# Substitutions in a nanobody against a DUF4258 domain-containing protein

Target, from Candidatus Woykebacteria: MLNYILREIIFRNHVSDKIDIFKELGWDISFNQIKNTVNNPDLTGKTKQNQPTAITFLNQKHILRVVYEIRNDIIEVITIHISRKGRYGT

Starting nanobody (VHH): EVQLVESGGGLVQPGGSLRLSCTTSTSYFSIYDMGWYRQAPGKQRELVASIDSDGSTDYADSMKGRFTISRDNARNTVFLEMNNLTTEDTAVYYCNADPPSSGGEGVTYWGQGTQVTVSS

Modelled complex:
Amino acid sequence: MLNYILREIIFRNHVSDKIDIFKELGWDISFNQIKNTVNNPDLTGKTKQNQPTAITFLNQKHILRVVYEIRNDIIEVITIHISRKGRYGT
Amino acid sequence: EVQLVESGGGLVQPGGSLRLSCTTSTSYFSIYDMGWYRQAPGKQRELVASIDSDGSTDYADSMKGRFTISRDNARNTVFLEMNNLTTEDTAVYYCNADPPSSGGEGVTYWGQGTQVTVSS
């Protein structure tokens, strides 16, 4: 879907708060890694509110899931999750 | 180590309602995925409902419309409201916490369970 698109990606404020908490739990998630997930996901989906999602596998057991929206050719990352595989159809 | 304390189980008549609560010991509750599972005698533990850190819910098909999962991040508590109970809902109900911890490698945390018995 978004392969090779030159869209600007911006982040809602609480995404940085989640990144900090994930670091305390042993995950080194960067903004670039989140951008790469949006641009080149392993899996895609939608939330119940019809927001697009992008998933990348972090290891054998965990995924990074990015919830975003597209407005005026700008991608806004709403939130991120680190979750066990099997959740969200994985 | 995360500790989970369930409450709210008991004996109820068919058509009745119960509200289960599960309080957690972690300061990172707001980013945990939480769930309720149940196990009837002789059966495998099955998912009832789950709720992610942002409040998005998922339900097993047989529970849709009767059960509601919710969370209160300020009180580190997840709830399961069960309505229109039938004898098929009799089981031990378990709270589950699924932390996004890289060190745990598939470890989830379970409460001790609370018995729900639906009988006339």

All structures and binding outcomes described here were computed, not measured in a laboratory. Residues are numbered sequentially along each chain, without an antibody numbering scheme.

The target site combined a hydrophobic helix face (I21, F22, L25), an adjoining loop (G26, W27), a strand surface (T47, V67, T79, H81, I82) and several basic residues (K18, R84, R87). Initially, binder Y28 and I31 in CDR1 lay against the helix, P100 and S102 in CDR3 reached the loop, and D54 in CDR2 met the strands. Binder D33, D54 and D98 formed salt bridges with target R87, K18 and R84, respectively.

Each candidate was made from, and compared with, the best design so far, called the incumbent.

## P100I, G106R and V107I

The binder bearing these CDR3 substitutions was predicted to engage the target far less tightly than the starting design. Binder P100 had rested against target F22, L25 and I82, while the backbones of binder G106 and V107 hydrogen-bonded to target R84. The candidate could not be placed reliably. An arginine near R84 might have been repelled, but no substitution was tested alone.

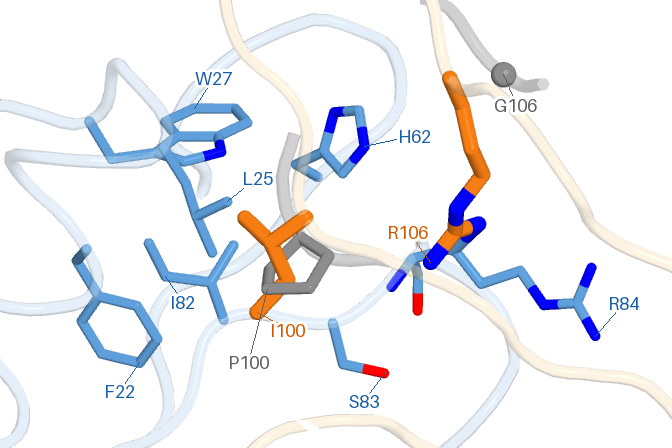
P100I and G106R near target F22, L25, I82 and R84, with old side chains gray, new ones orange and target residues blue. Throughout, dashed lines are the polar contacts of just the one model drawn; a bond that most other predictions lack is treated as absent in the text.

## D33E

The D33E variant probably bound much less strongly, according to the prediction. Binder D33 had hydrogen-bonded to target S83 and paired with R87, whereas the variant yielded no dependable complex. Glutamate keeps the charge and adds a methylene, so the extra reach may have been hard to accommodate in this particular binder.

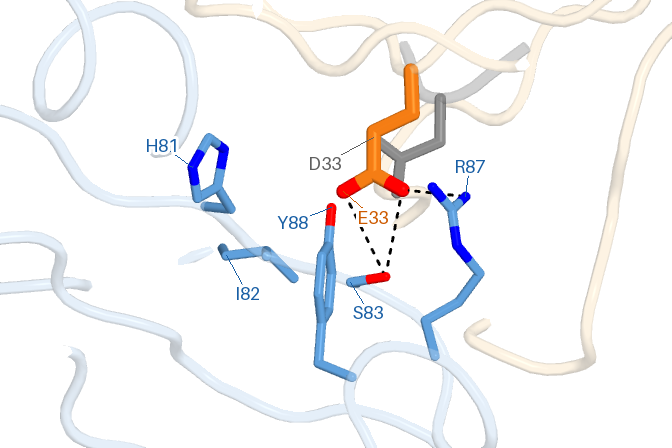
D33E beside target S83, R87 and Y88.

## P100L and S102A

Predicted affinity for the P100L, S102A variant went down. The substitutions removed the binder's proline ring from beside target F22, L25 and I82, and the hydroxyl that had bonded to the backbone of target G26. The new arrangement was too uncertain to show which change mattered.

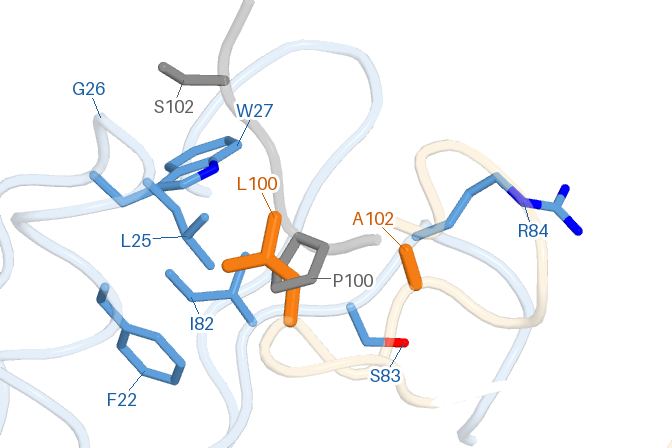
P100L and S102A with target F22, L25, G26, W27 and I82.

## I31V and S102A

The binder bearing I31V and S102A was predicted to engage the target far more tightly, and it became the incumbent. The smaller V31 kept contact with target I21 and F22 while exchanging L25 for K18. Binder A102 lost the hydrogen bond to target G26 but still lay against G26 and W27, its backbone bond to L25 intact. Smaller side chains may have seated better along the helix and loop, although the credit belonged to the pair.

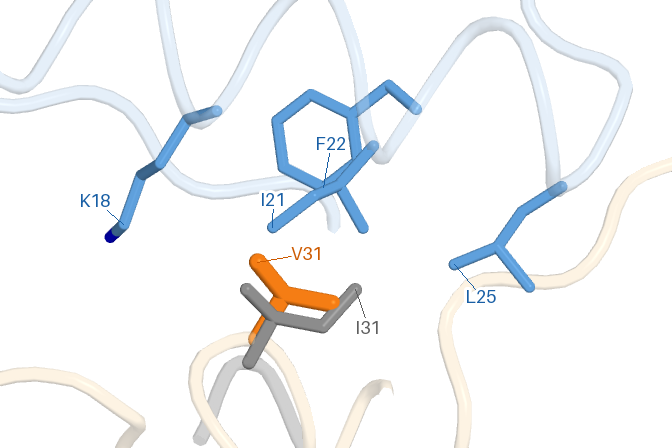
I31V against target K18, I21, F22 and L25.

## A102S, G106L and V107T

This variant was expected to bind less strongly than the incumbent. Binder S102 recovered its hydrogen bond to target G26, and binder L106 settled against target K61 and R84, which glycine had only grazed. Binder T107, like valine, hardly reached R84. The added contacts did not explain the decline.

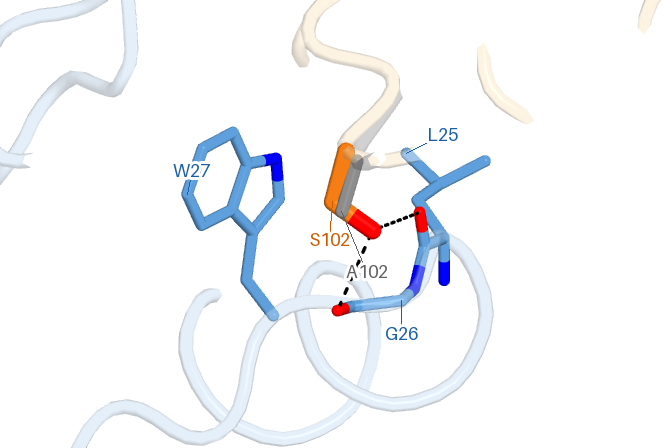
A102S beside target L25, G26 and W27.

## D33W and P100G

Predicted affinity for the D33W, P100G variant fell. Binder W33 still leaned on target R87 but lost the salt bridge and the hydrogen bond to S83. Binder G100 kept only its backbone bond to target W27, and binder Y28 parted from target L25. Binder D98 gained a salt bridge to R87, apparently too little to offset the lost charge and hydrophobic surface.

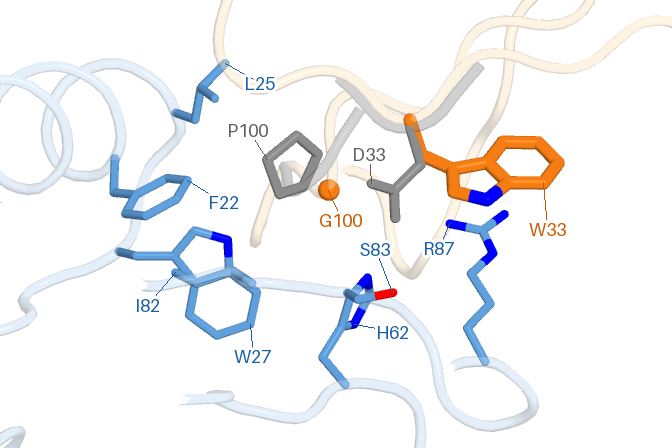
P100G and D33W with target F22, L25, W27, S83 and R87.

## D54Y

The binder bearing D54Y was computed to engage the target about as tightly as the incumbent, which was retained. Binder D54 had paired with target K18 and hydrogen-bonded to T79 and H81. Tyrosine instead covered target T47, V67 and T79 and bonded to Q51, while binder S53 lost its bond to K18. Ring packing on the strands seemed to repay the lost polar contacts.

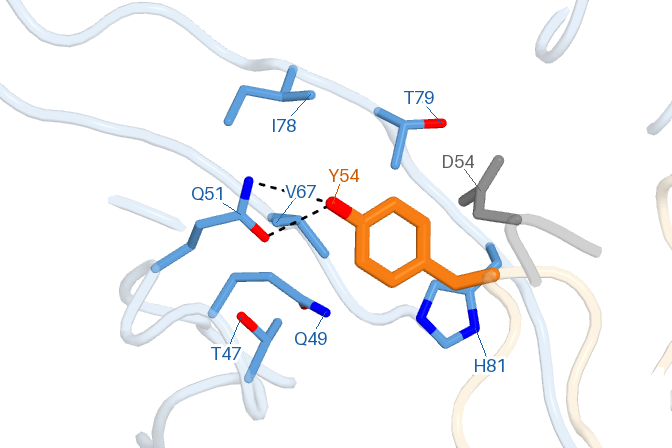
D54Y among target T47, Q51, V67, T79 and H81.

## T57I and A102S

The T57I, A102S variant was predicted to bind less strongly. In CDR2, binder I57 lost the backbone hydrogen bond that threonine had made to target K48, and binder S53 lost its bond to target K18. Binder S102 again bonded to target G26. Both returns to serine had accompanied a decline, suggesting a preference for alanine without isolating it.

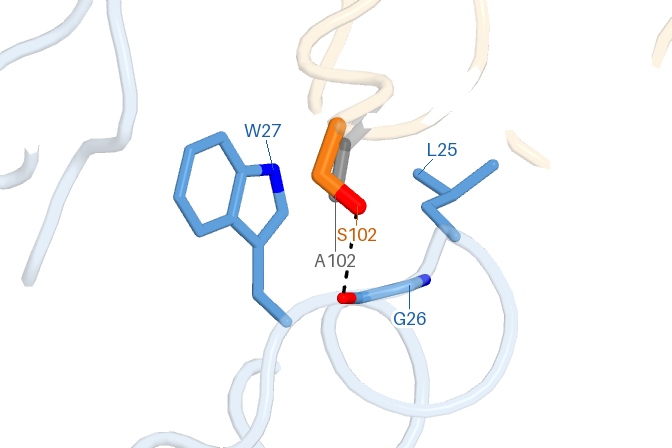
A102S next to target L25, G26 and W27.

## D52Y, D58E and D98Y

Predicted affinity for this variant dropped sharply, and no trustworthy complex emerged. Binder D52 had hydrogen-bonded to target Y88, binder D98 had paired with target R84, and binder D58 had only brushed target K48. Replacing carboxylates with bulky rings beside a basic surface was a plausible cause.

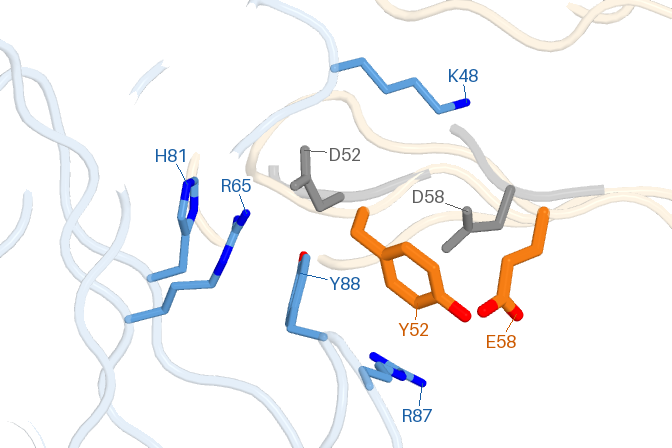
D52Y and D58E near target K48, R65, R87 and Y88.

## Y28H and D33G

The binder bearing Y28H and D33G was modelled as engaging the target less tightly. The smaller H28 retained contact with target I21 and a hydrogen bond to E24 but covered less of the helix. Binder G33 made no lasting contact, abandoning target S83 and R87. Binder D52 took up those partners, and binder D54 switched its salt bridge from target K18 to R65, but this rearrangement apparently did not compensate.

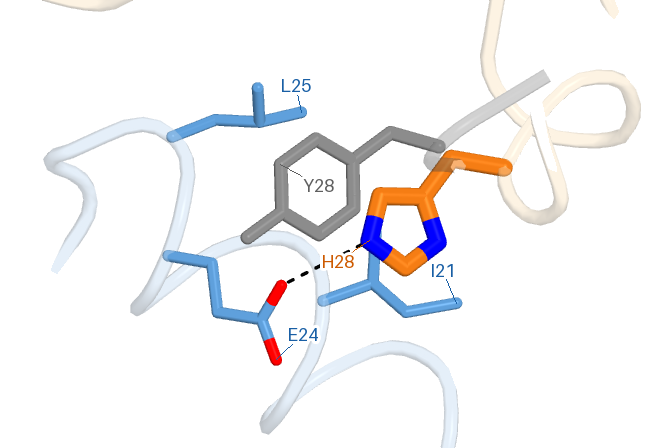
Y28H against target I21, E24 and L25.

## D52R and V107F

The D52R, V107F variant was expected to bind much less strongly, and its position on the target was unresolved. Binder D52 had bonded to target Y88, while binder V107 scarcely met target R84. Reversing the charge at position 52 may have caused repulsion near target R87, though the bulky phenylalanine could also have contributed.

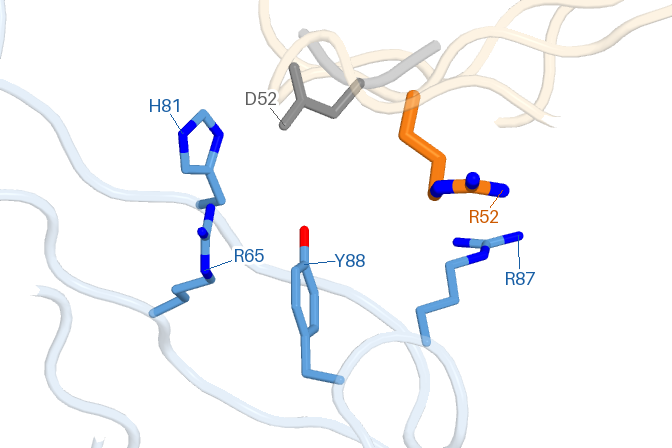
D52R with target R65, H81, R87 and Y88.

## D52S, D54Y and P100M

Predicted affinity for this variant went down steeply. It removed the binder carboxylates that met target Y88 and K18, along with the proline against the target helix, and no reliable structure resulted. Because D54Y alone had been roughly neutral, the loss probably involved D52S, P100M or their interplay with the tyrosine.

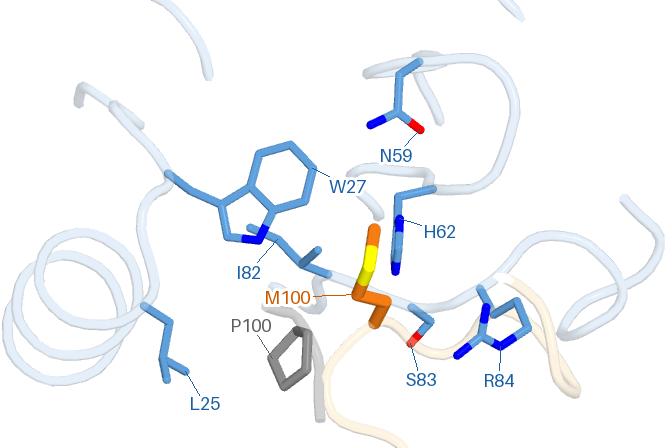
P100M near target L25, W27, H62 and I82, with the variant laid onto the earlier design's pose.

## D54M, T57S and P100F

The binder bearing these substitutions was predicted to engage the target far less tightly. Binder M54 lay on target V67, T79 and H81 without aspartate's polar bonds, and binder S53 lost target K18. Binder S57 preserved the backbone bond to target K48. Binder F100 left target F22 and L25, meeting H62, I82, S83 and R84. Its large, rigid ring may have fitted poorly, but that effect was not isolated.

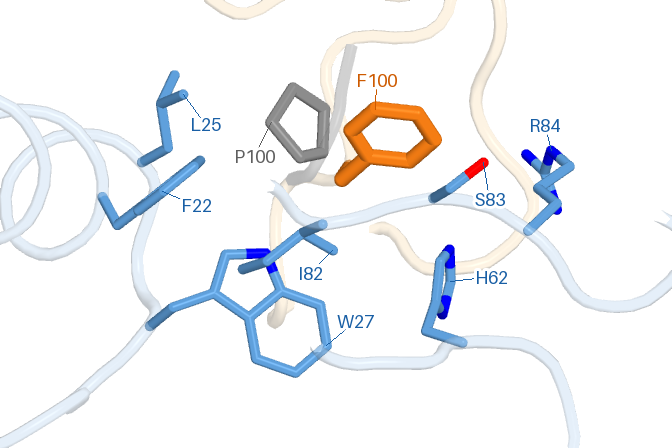
P100F among target F22, L25, H62, I82 and R84.

## V31L and T57I

The V31L, T57I variant probably bound much less strongly, judging by the computation, which gave no credible placement. Binder V31 had nestled among target K18, I21 and F22, and binder T57 had bonded through its backbone to target K48. Leucine may have been too long for the helix face, although T57I had also appeared in an earlier decline.

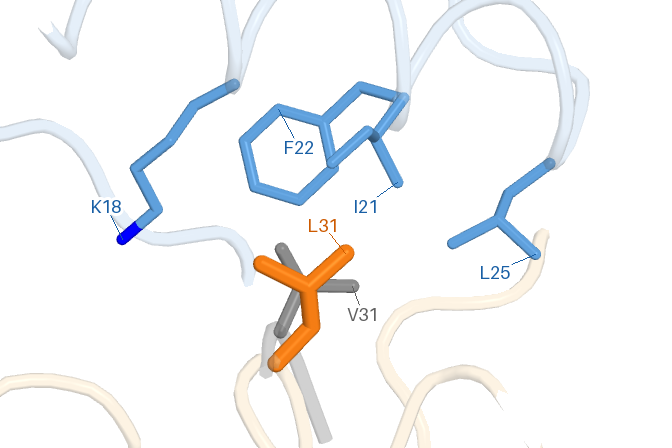
V31L beside target K18, I21, F22 and L25.

## D54Y, T57V and P100L

Predicted affinity for this variant went up, making it the incumbent. Binder Y54 traded aspartate's polar bonds for a seat on target T47, V67, T79 and H81. Binder V57 gave up the bond to target K48. Binder L100 left target F22 and L25 and lay against I82 and R84, keeping its backbone bond to W27.

The nanobody also shifted. Binder D52 gained contacts with target S83 and R87, and binder S56 bonded to R87, while binder D33 lost its hold on both. Neither D54Y alone nor P100L with S102A had helped, so the benefit seemed to depend on the combination and its new orientation.

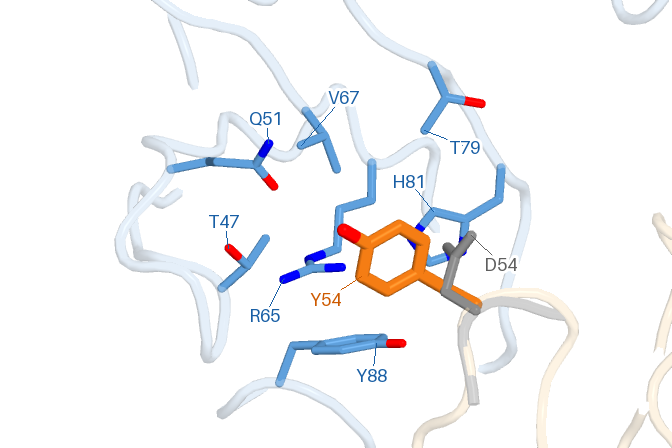
D54Y with target T47, V67, T79 and H81, with the old binder laid onto the new pose.

## D33E

The binder bearing D33E was predicted to engage the target more tightly than the incumbent, and replaced it. In the shifted complex, binder D33 had only skimmed target R84, whereas E33 formed salt bridges with both R84 and R87. The same substitution had fared badly in the starting design. The extra methylene apparently became useful once aspartate no longer reached its partners.

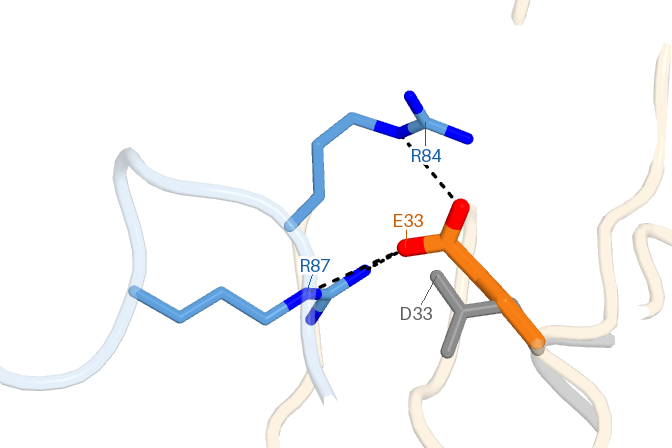
D33E with target R84 and R87.

## P99L

The P99L variant was expected to bind much less strongly. Proline and leucine at this CDR3 position both made only glancing contact with target L25, so the contacts offered no explanation. Proline restricts the backbone and may have held the loop in a useful shape.

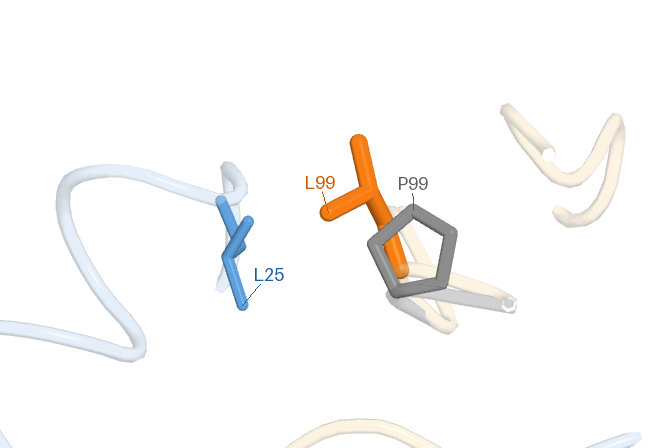
P99L near target L25.

## S53I

Predicted affinity for the S53I variant fell markedly. Binder S53 had sat at the fringe of target H81 and I82, and isoleucine pressed against H81. Binder E33 and D52 gained contacts with the target arginines, but binder S56 lost a hydrogen bond to target R87 and binder Y28 lost its packing against target E24. The branched side chain may have disturbed the fit of CDR2.

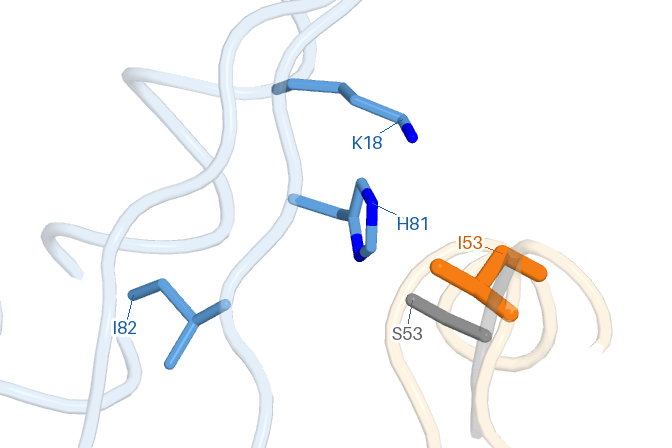
S53I beside target K18, H81 and I82.

## Y54G, L100F and A102R

The binder bearing these substitutions was computed to engage the target far less tightly. Binder G54 vacated the strand surface that tyrosine had covered. Binder L100, by then resting on target H62, gave way to a ring that also met I82, S83 and R84. Binder R102 kept alanine's contacts. Losing the tyrosine was a likely cost, but phenylalanine at 100 had also accompanied an earlier large decline.

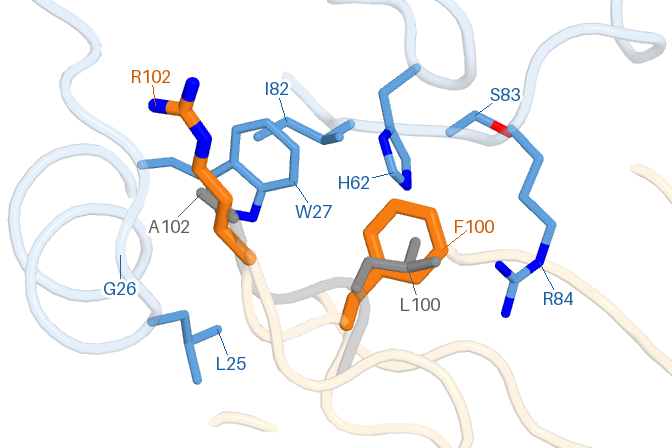
L100F and A102R with target L25, G26, W27, H62 and R84.

## The final design and what the target favored

The best design carried I31V, D33E, D54Y, T57V, P100L and S102A. Its predicted binding was far better than that of the starting nanobody, and its interface was modelled with confidence.

Final sequence: EVQLVESGGGLVQPGGSLRLSCTTSTSYFSVYEMGWYRQAPGKQRELVASIDSYGSVDYADSMKGRFTISRDNARNTVFLEMNNLTTEDTAVYYCNADPLSAGGEGVTYWGQGTQVTVSS

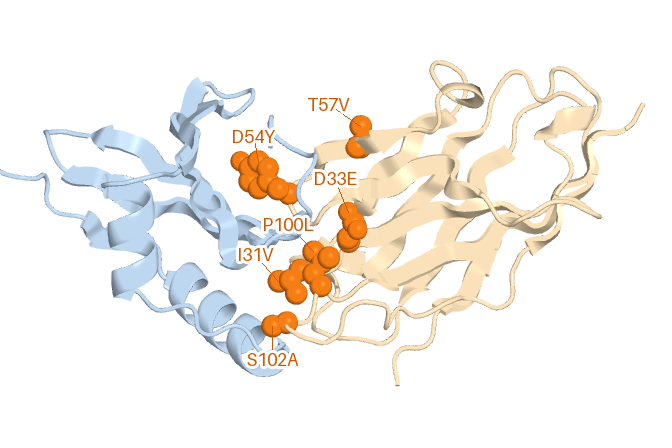
The whole final complex, with the target pale blue, the binder pale orange and side chains that differ from the start as orange spheres.

Along the target helix and loop, the predictions favored a binder with tyrosine at 28 against target I21 and E24, a compact valine at 31 against target I21 and F22, and a small alanine at 102. Binder positions 100 and 102 supplied backbone hydrogen bonds to target W27 and L25. On the strands, binder tyrosine at 54 was favored in company with valine at 57 and leucine at 100.

Around target R84, R87 and Y88, the predictions favored acidic binder residues at 33, 52 and 98, supported by serines at 50 and 56. The preferred length of the acid at 33 depended on how the nanobody sat.

The clearest changes to avoid in the binder were leucine at 99 and isoleucine at 53, each tested alone. Combined substitutions also argued, less directly, against removing the acids at 33, 52 or 98, enlarging residue 31, or placing glycine at 54 or either glycine or phenylalanine at 100.